# A nanobody interface on a SnoaL-like protein from Camelimonas

The binder covers a patch of the Camelimonas SnoaL-like protein where the end of a helix meets several strands and their neighboring loops. The surface mixes aromatic and aliphatic side chains with glutamines, prolines and glycines. None of these binders has been made or assayed, and all structures and outcomes are computational predictions.

Target sequence (possibly one domain of the protein): MQQQAHLPAEAARRLATQYIALWNEADATRRQALATELFTRGAAYLDPMMAGEGPDGISGMVGAAQQQFAGLSFNLRGEPEATGDCVRFSWSLGPAGGASVAAGTDFARVDGGRFSNVTGFIDQKPGDPPPAS

Starting nanobody (VHH): EVQLVESGGGLVQPGGSLRLSCAASDYIFDDYVIGWYRQAPGKGREFVAAILEGDYTYYADSVKGRFTISRDNSKNTVYLQMNSLRAEDTAVYYCAAFKLFSIGKAYWGQGTQVTVSS

Structure prediction before any mutation:
């Protein structure tokens, strides 16, 4: 079997951290700048609720969704992990200092140090108990 | 389609209390986050408090310890008990219902005015 080079753990953590910052950024100008740094020009984002294309489309999608998350913050949950050029990372959504109200796991493909594809899945819906920490 | 109607606003002195009500036209408690938001003149709408399935509640830092959100499923109504009111709490208060992580419409009430003044 051929071995495949993996992204360094530091790169996976950096990208996932930048991604979380994007979802927490309410200022449209700063959010757009974050999206441009994080995503390739042709990047695709998909989750059960929304889709977005390119940095502009993804920034706009995040901005449109943020009212639903008012009073809540996204945080990394556990450590991001890389296999080849793919990153898996989990997150939680909750009030500062409080229990999560939602949680999920995203799978991202990396191209040239940026996300070219992100697909998200929900691990905890509102009303469910939080995932084990 | 869900319709939300707020009531209970009014004029109150600093340190006083008010209880806002949000009556829903249909079942809102199994799948919705129901929350209170407020908008002062010339400012954007800001989050105040929310309640989810299982009676999980959360609050903006500015109101934590002073405001309490609750619900009465038999009346399809969500309440906001506002204690220790301050001038900076003056705003139009809106009730809203929506689902997290779902393609769906947010429902908003018409708003009720709360004025905290001497």
């Amino acid at each position: 079997m051929q071995q495949q080079a993996h992204l360094p753990a530091e790169a996976a953590r950096r990208l996932a951290t930048q991604y979380i910052a994007l979802w927490n950024e309410a200022d449209a100008t700063r959010r757009q700048a974050l999206a441009t740094e994080l995503f390739t020009r042709g990047a695709a984002y998909l989750d059960p609720m929304m889709a977005g294309e390119g940095p502009d489309g993804i920034s706009g999608m995040v901005g449109a969704a943020q009212q639903q998350f008012a009073g809540l913050s996204f945080n990394l949950r556990g450590e991001p992990e890389a296999t080849g050029d793919c990153v898996r990372f989990s997150w939680s959504l909750g009030p500062a200092g409080g229990a999560s109200v939602a949680a999920g796991t995203d799978f991202a493909r990396v191209d040239g140090g940026r996300f070219s594809n992100v697909t998200g899945f929900i691990d905890q819906k509102p009303g469910d108990p939080p995932p084990a920490s | 389609e869900v319709q939300l109607v707020e009531s209970g606003g009014g004029l109150v002195q600093p340190g006083g209390s008010l209880r806002l009500s949000c009556a829903a036209s249909d079942y809102i408690f199994d799948d919705y986050v129901i929350g209170w938001y407020r908008q002062a003149p010339g400012k954007g709408r800001e989050f105040v408090a929310a309640i989810l399935e299982g009676d999980y509640t959360y609050y903006a830092d500015s109101v934590k310890g002073r405001f309490t959100i609750s619900r009465d499923n038999s009346k399809n109504t969500v309440y906001l008990q506002m204690n220790s009111l301050r001038a900076e709490d003056t705003a139009v208060y809106y009730c809203a219902a929506f689902k997290l992580f779902s393609i769906g419409k947010a429902y908003w009430g018409q708003g009720t005015q709360v004025t905290v003044s001497s």

Residues are numbered sequentially along each chain, not by an antibody scheme. Swaps always refer to the binder. Each design is built on and compared with the current lead, the best design so far, which is initially the starting nanobody.

## CDR3 and CDR2 at the target face

F101V, in CDR3, ranks far worse than the starting nanobody. Binder F101 lies against a hydrophobic cluster formed by target M49, F69, W91, L93 and A102, whereas the valine design has no reliable pose. Valine is also nonpolar but is probably too short to span this cluster, and phenylalanine stays.

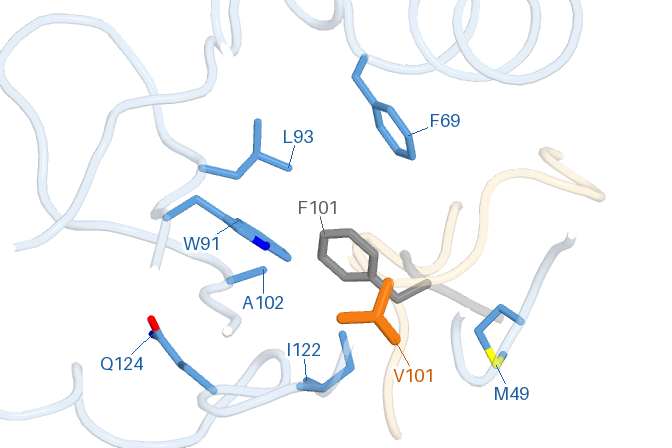
F101V near target M49, F69, W91, L93 and A102, with the old side chain in gray, the new one in orange and target residues in blue. Each close-up shows one of several predicted models, with close polar atoms joined by dashes; some don't hold up in repeat predictions, and the text doesn't count them.

F98I, also in CDR3, is predicted to impair binding and is not kept. Both side chains rest on target Q68. Elsewhere, binder I103 gains target A65, but binder L52 loses target P126 and binder F101 loses target L93. A flat ring may support the glutamine, and position the loop, better than a branched chain does.

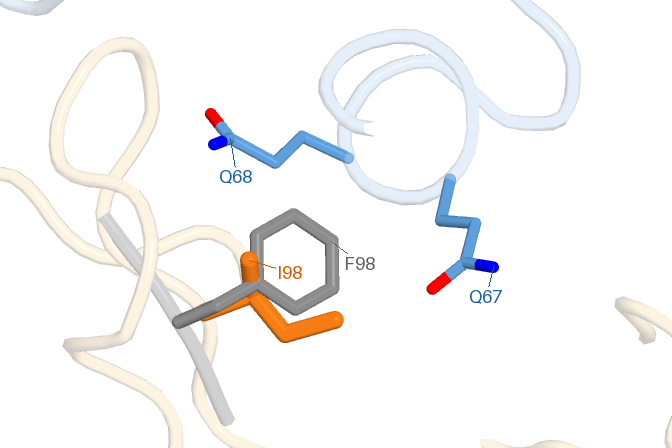
F98I beside target Q67 and Q68.

The CDR2 swap Y58F is far inferior by the score, so tyrosine remains. Binder Y58 sits against target L72 and P95, and removing only its hydroxyl leaves the binding mode uncertain. The tyrosine shows no hydrogen bond to the target, so its contacts do not explain this sensitivity.

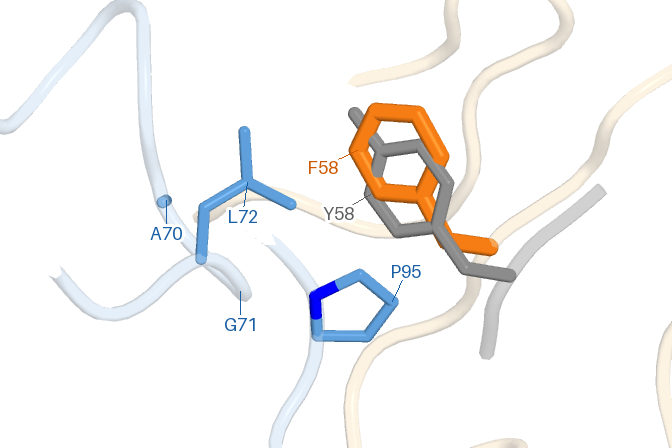
Y58F with target A70, G71, L72 and P95.

L52G/Y56N/F101W/I103T ranks far lower and is discarded. In the current lead's CDR2, L52 touches target V101 and P126, while Y56 lies on target A99 and V101 and hydrogen-bonds to the A99 backbone. In CDR3, F101 occupies the hydrophobic cluster and I103 has no stable contact. The design strips nonpolar surface from CDR2 while enlarging the ring at 101. No dependable complex emerges, and the loss cannot be assigned to one swap.

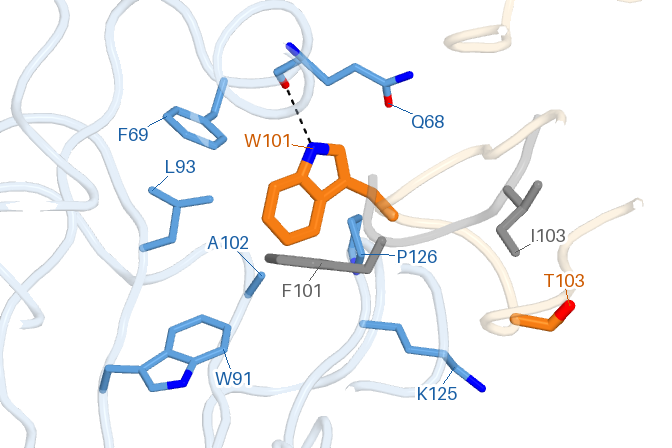
F101W/I103T near target Q68, F69, W91, L93 and P126.

## The CDR3 loop and CDR2 position 58

I103P leaves predicted affinity essentially unchanged, and the current lead stands. The isoleucine has no persistent partner, while proline rests against target M49. This CDR3 position appears to tolerate a backbone-constraining ring, but the added contact brings no net advantage.

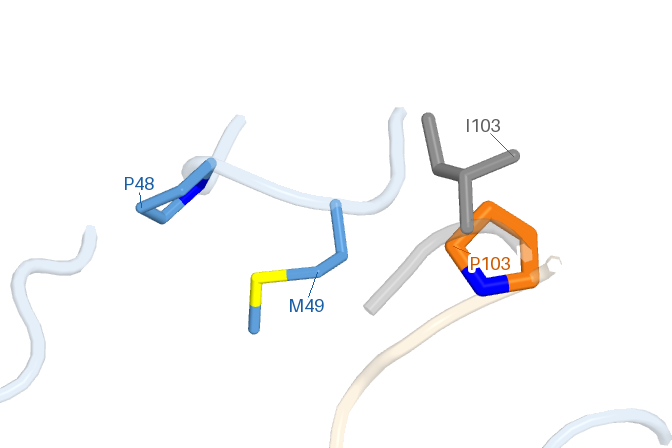
I103P next to target P48 and M49.

With L100V, predicted affinity decreases sharply. Binder L100, in CDR3, meets target Q68, F69 and P126, linking the helix to a loop, but the valine design finds no well-defined placement. Being a carbon shorter and branched next to the backbone, valine may be unable to bridge these surfaces. Leucine is retained.

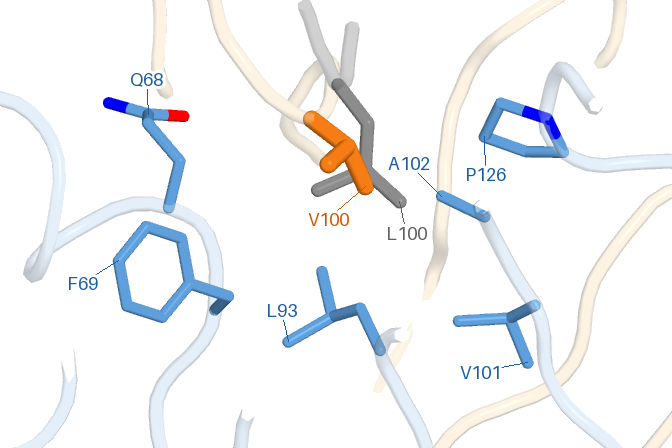
L100V among target Q68, F69, L93 and P126.

Y58K/L100M ranks much worse and is dropped. It replaces the ring against target L72 and P95 with a flexible, charged chain, and the leucine against target Q68, F69 and P126 with an unbranched one. The resulting pose is unreliable. Either swap could be responsible, so methionine cannot be judged separately.

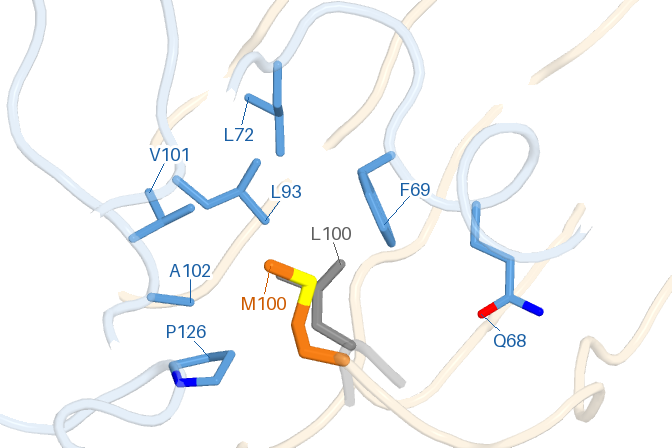
L100M with target Q68, F69, L72 and P126.

Y58L/L100Y, which exchanges the same two residues, is also far inferior by the score and is not adopted. Their original contacts give way to an uncertain complex. Overall composition is unchanged, which suggests that side-chain shape matters at one or both sites.

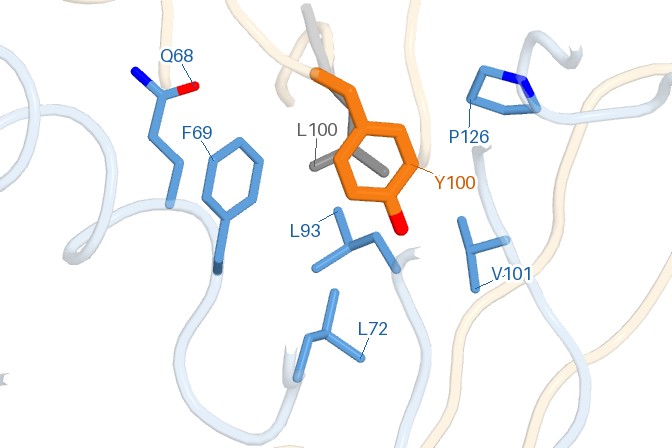
L100Y with target Q68, F69, L72 and P126.

F101S is predicted to impair binding severely, leaving the starting nanobody in the lead. Serine offers little to the target M49, F69, W91, L93 and A102 side chains that phenylalanine covers, and no convincing pose is found. As with valine, lost nonpolar bulk is a likely cause.

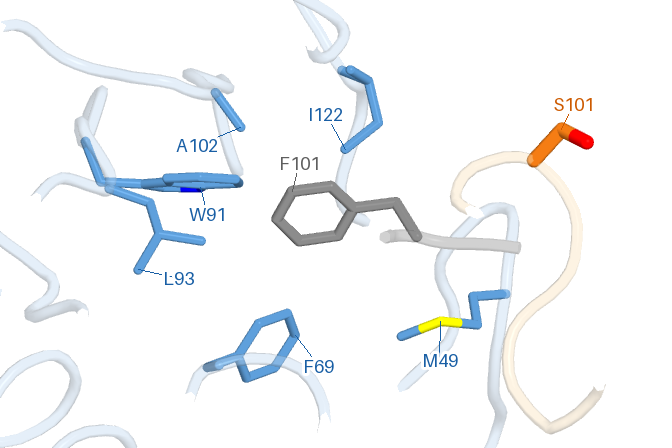
F101S, laid onto the earlier design's pose, near target M49, F69, W91, L93 and A102.

## The rim of the interface

F29S/F98Y ranks better and becomes the current lead. Binder position 29, in CDR1, makes no lasting target contact as either residue, and Y98 lies on target Q68 as phenylalanine did. Binder Y37, in the framework, now reaches target A70, and binder I103 reaches target A65. Tyrosine keeps the flat ring and adds polarity that may suit a glutamine-rich edge, although the two swaps cannot be credited separately.

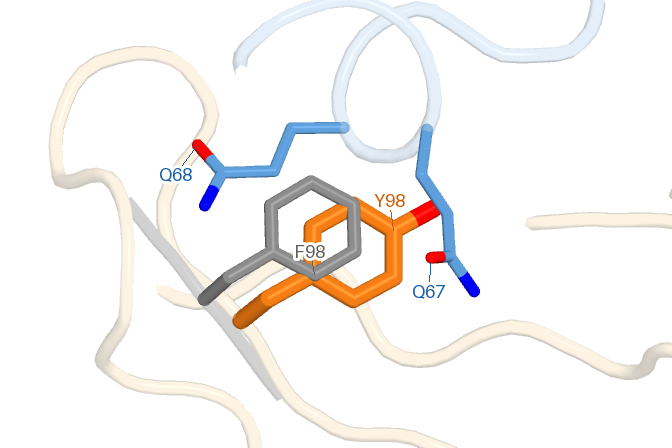
F98Y beside target Q67 and Q68.

G54D, in CDR2, increases predicted affinity and is carried forward. Glycine has no steady partner, and aspartate only grazes target G127. The backbone of binder L100 gains a hydrogen bond to target Q68, while binder Y37 loses target A70. So faint a direct contact hardly explains the gain, which may reflect a change in how the loops sit.

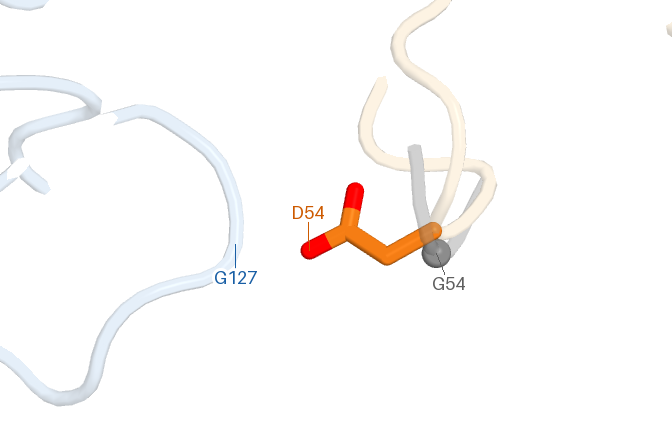
G54D near target G127.

## Contacts around target L72 and P126

L100V/I103Y ranks far below the current lead and is set aside. In that lead, binder L100 touches target F69, L72 and P126 and bonds through its backbone to target Q68, while binder I103 touches target M50 and A65. The new design has no trustworthy pose. L100V alone caused a similar loss earlier, so little can be concluded about tyrosine at 103.

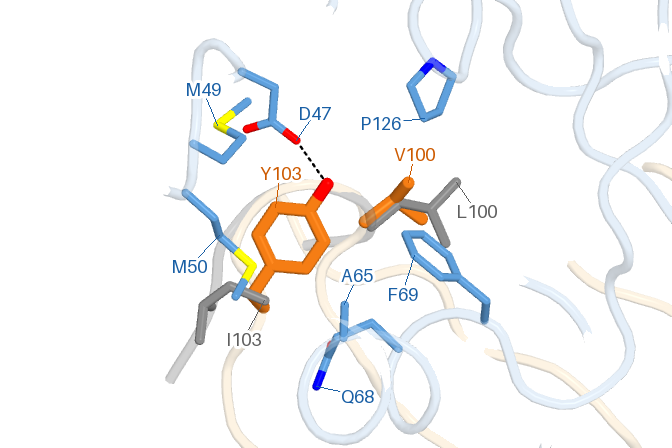
L100V/I103Y with target M49, M50, A65, Q68, F69 and P126.

For Y58M, predicted affinity decreases steeply, and tyrosine is again retained. Its ring now covers target G71, L72 and P95, whereas the methionine design cannot be placed with confidence. Together with Y58F, this suggests that neither a nonpolar chain nor a bare ring reproduces the fit of tyrosine.

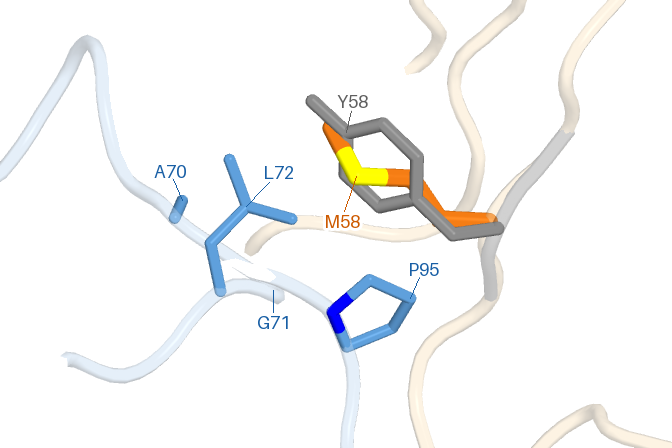
Y58M, laid onto the earlier design's pose, beside target A70, G71, L72 and P95.

L52I is superior by the score and takes over as the current lead. Isoleucine meets target V101 and P126, just as leucine does. Binder D31 and E53 gain contact with target P126, and backbone hydrogen bonding to target Q68 shifts from binder K99 and L100 to binder F101. Moving the branch point preserves nonpolar volume and may seat CDR2 more snugly against the target's proline.

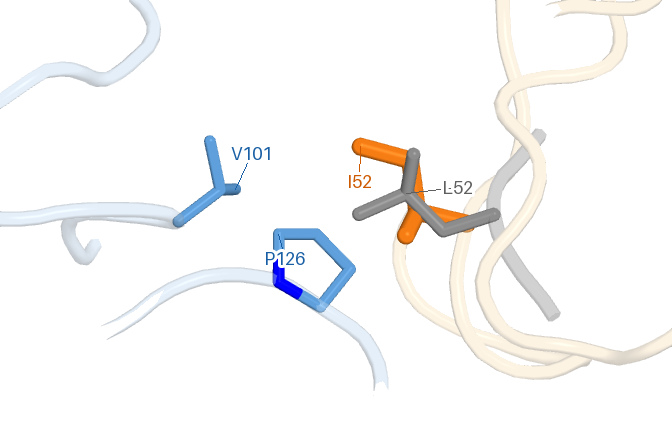
L52I against target V101 and P126.

Y58F/Y98A/K99R/L100E ranks much lower and is not taken up. It removes the hydroxyl from binder Y58 and the binder Y98 ring from target Q68, and it alters binder K99, which only brushes that glutamine. It also puts a charge where binder L100 meets the nonpolar target F69, L72 and P126. The pose becomes uncertain. Y58F was already costly alone, so the effects of the other swaps remain unresolved.

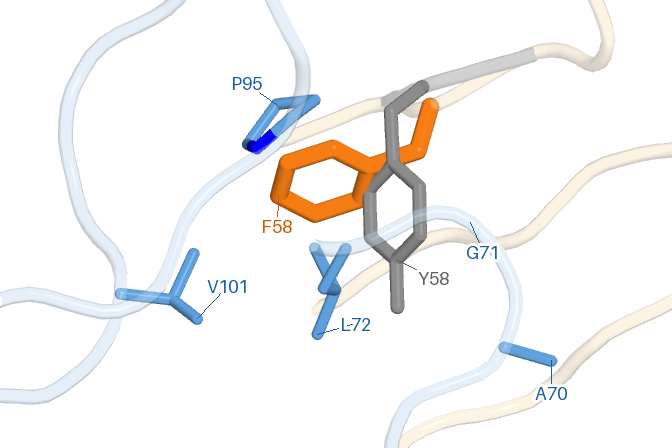
Y58F, laid onto the earlier design's pose, with target G71, L72, P95 and V101.

## CDR3 and the target helix

F101Q is predicted to impair binding greatly, and phenylalanine stays. In the current lead, binder F101 contacts target M49, F69, W91, L93, A102, I122 and K125, and its backbone bonds to target Q68. The glutamine design yields no settled complex. Glutamine reaches farther than valine or serine, but its polar amide is presumably a poor substitute for a broad hydrophobic ring.

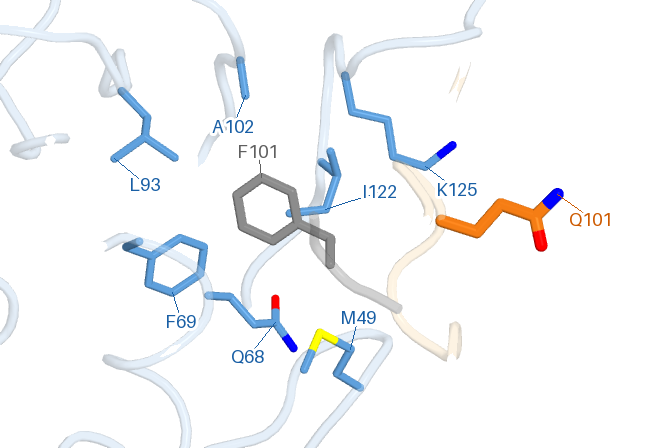
F101Q, laid onto the earlier design's pose, near target M49, F69, L93, A102 and I122.

E53G/T57S/S102E/A106I ranks higher and becomes the current lead. In CDR2, G53 gives up the glutamate's contact with target P126, and position 57 has no stable partner before or after. In CDR3, S102 only skims target M49 and Q68, whereas E102 makes a backbone hydrogen bond to Q68. Binder I106 lies against target Q67 and Q68, where alanine had no steady contact.

Elsewhere, binder Y37 bonds to the backbone of target Q67, the binder K99 backbone regains target Q68, and binder I103 meets target M50. Binder L100 loses target L72, and binder F101 loses target L93 and its bond to Q68. Fuller engagement of the helix plausibly outweighs these losses, but no single swap can take the credit.

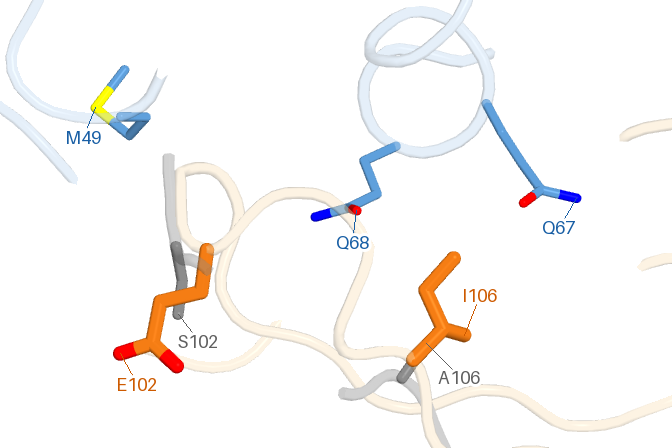
S102E/A106I with target M49, Q67 and Q68.

## The complete interface

This last design is the best overall, ranking far better than the start, and its interface is predicted with confidence. It carries F29S/L52I/E53G/G54D/T57S/F98Y/S102E/A106I.

Final sequence: EVQLVESGGGLVQPGGSLRLSCAASDYISDDYVIGWYRQAPGKGREFVAAIIGDDYSYYADSVKGRFTISRDNSKNTVYLQMNSLRAEDTAVYYCAAYKLFEIGKIYWGQGTQVTVSS

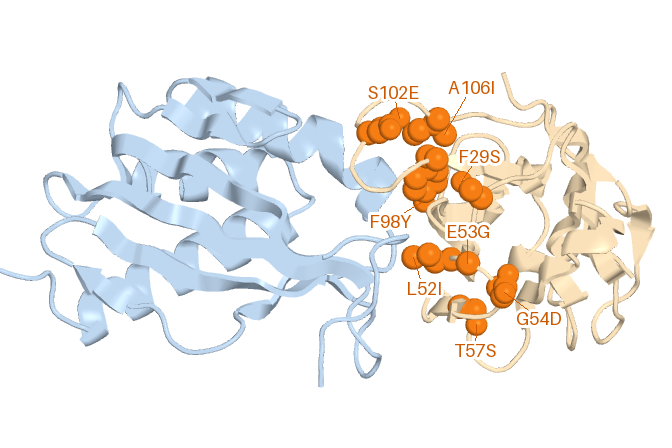
The whole final complex, with the target in pale blue, the binder in pale orange and side chains that differ from the start as orange spheres.

The predictions favor a nonpolar CDR3 anchor, with binder F101 in the cluster around target M49, F69 and W91, and binder L100 against target F69 and P126. In CDR2, they favor tyrosine at 58 over target G71, L72 and P95, and isoleucine over leucine at 52, against target V101 and P126. Binder Y56 on target P95, A99 and V101, and framework F47 on target A70 and G71, complete this face, although neither is varied alone.

At the helix, the preferred design surrounds target Q68 with an aromatic ring at binder 98, isoleucine at 106, and backbone hydrogen bonds from binder K99, L100, E102 and G104. Binder Y37 bonds to the backbone of neighboring target Q67. The periphery is more permissive, with aspartate favored at binder 54 and proline tolerated at 103.

The predictions argue against small or polar residues at binder 101, shortening L100, giving up the ring at 98, and replacing Y58, even with phenylalanine.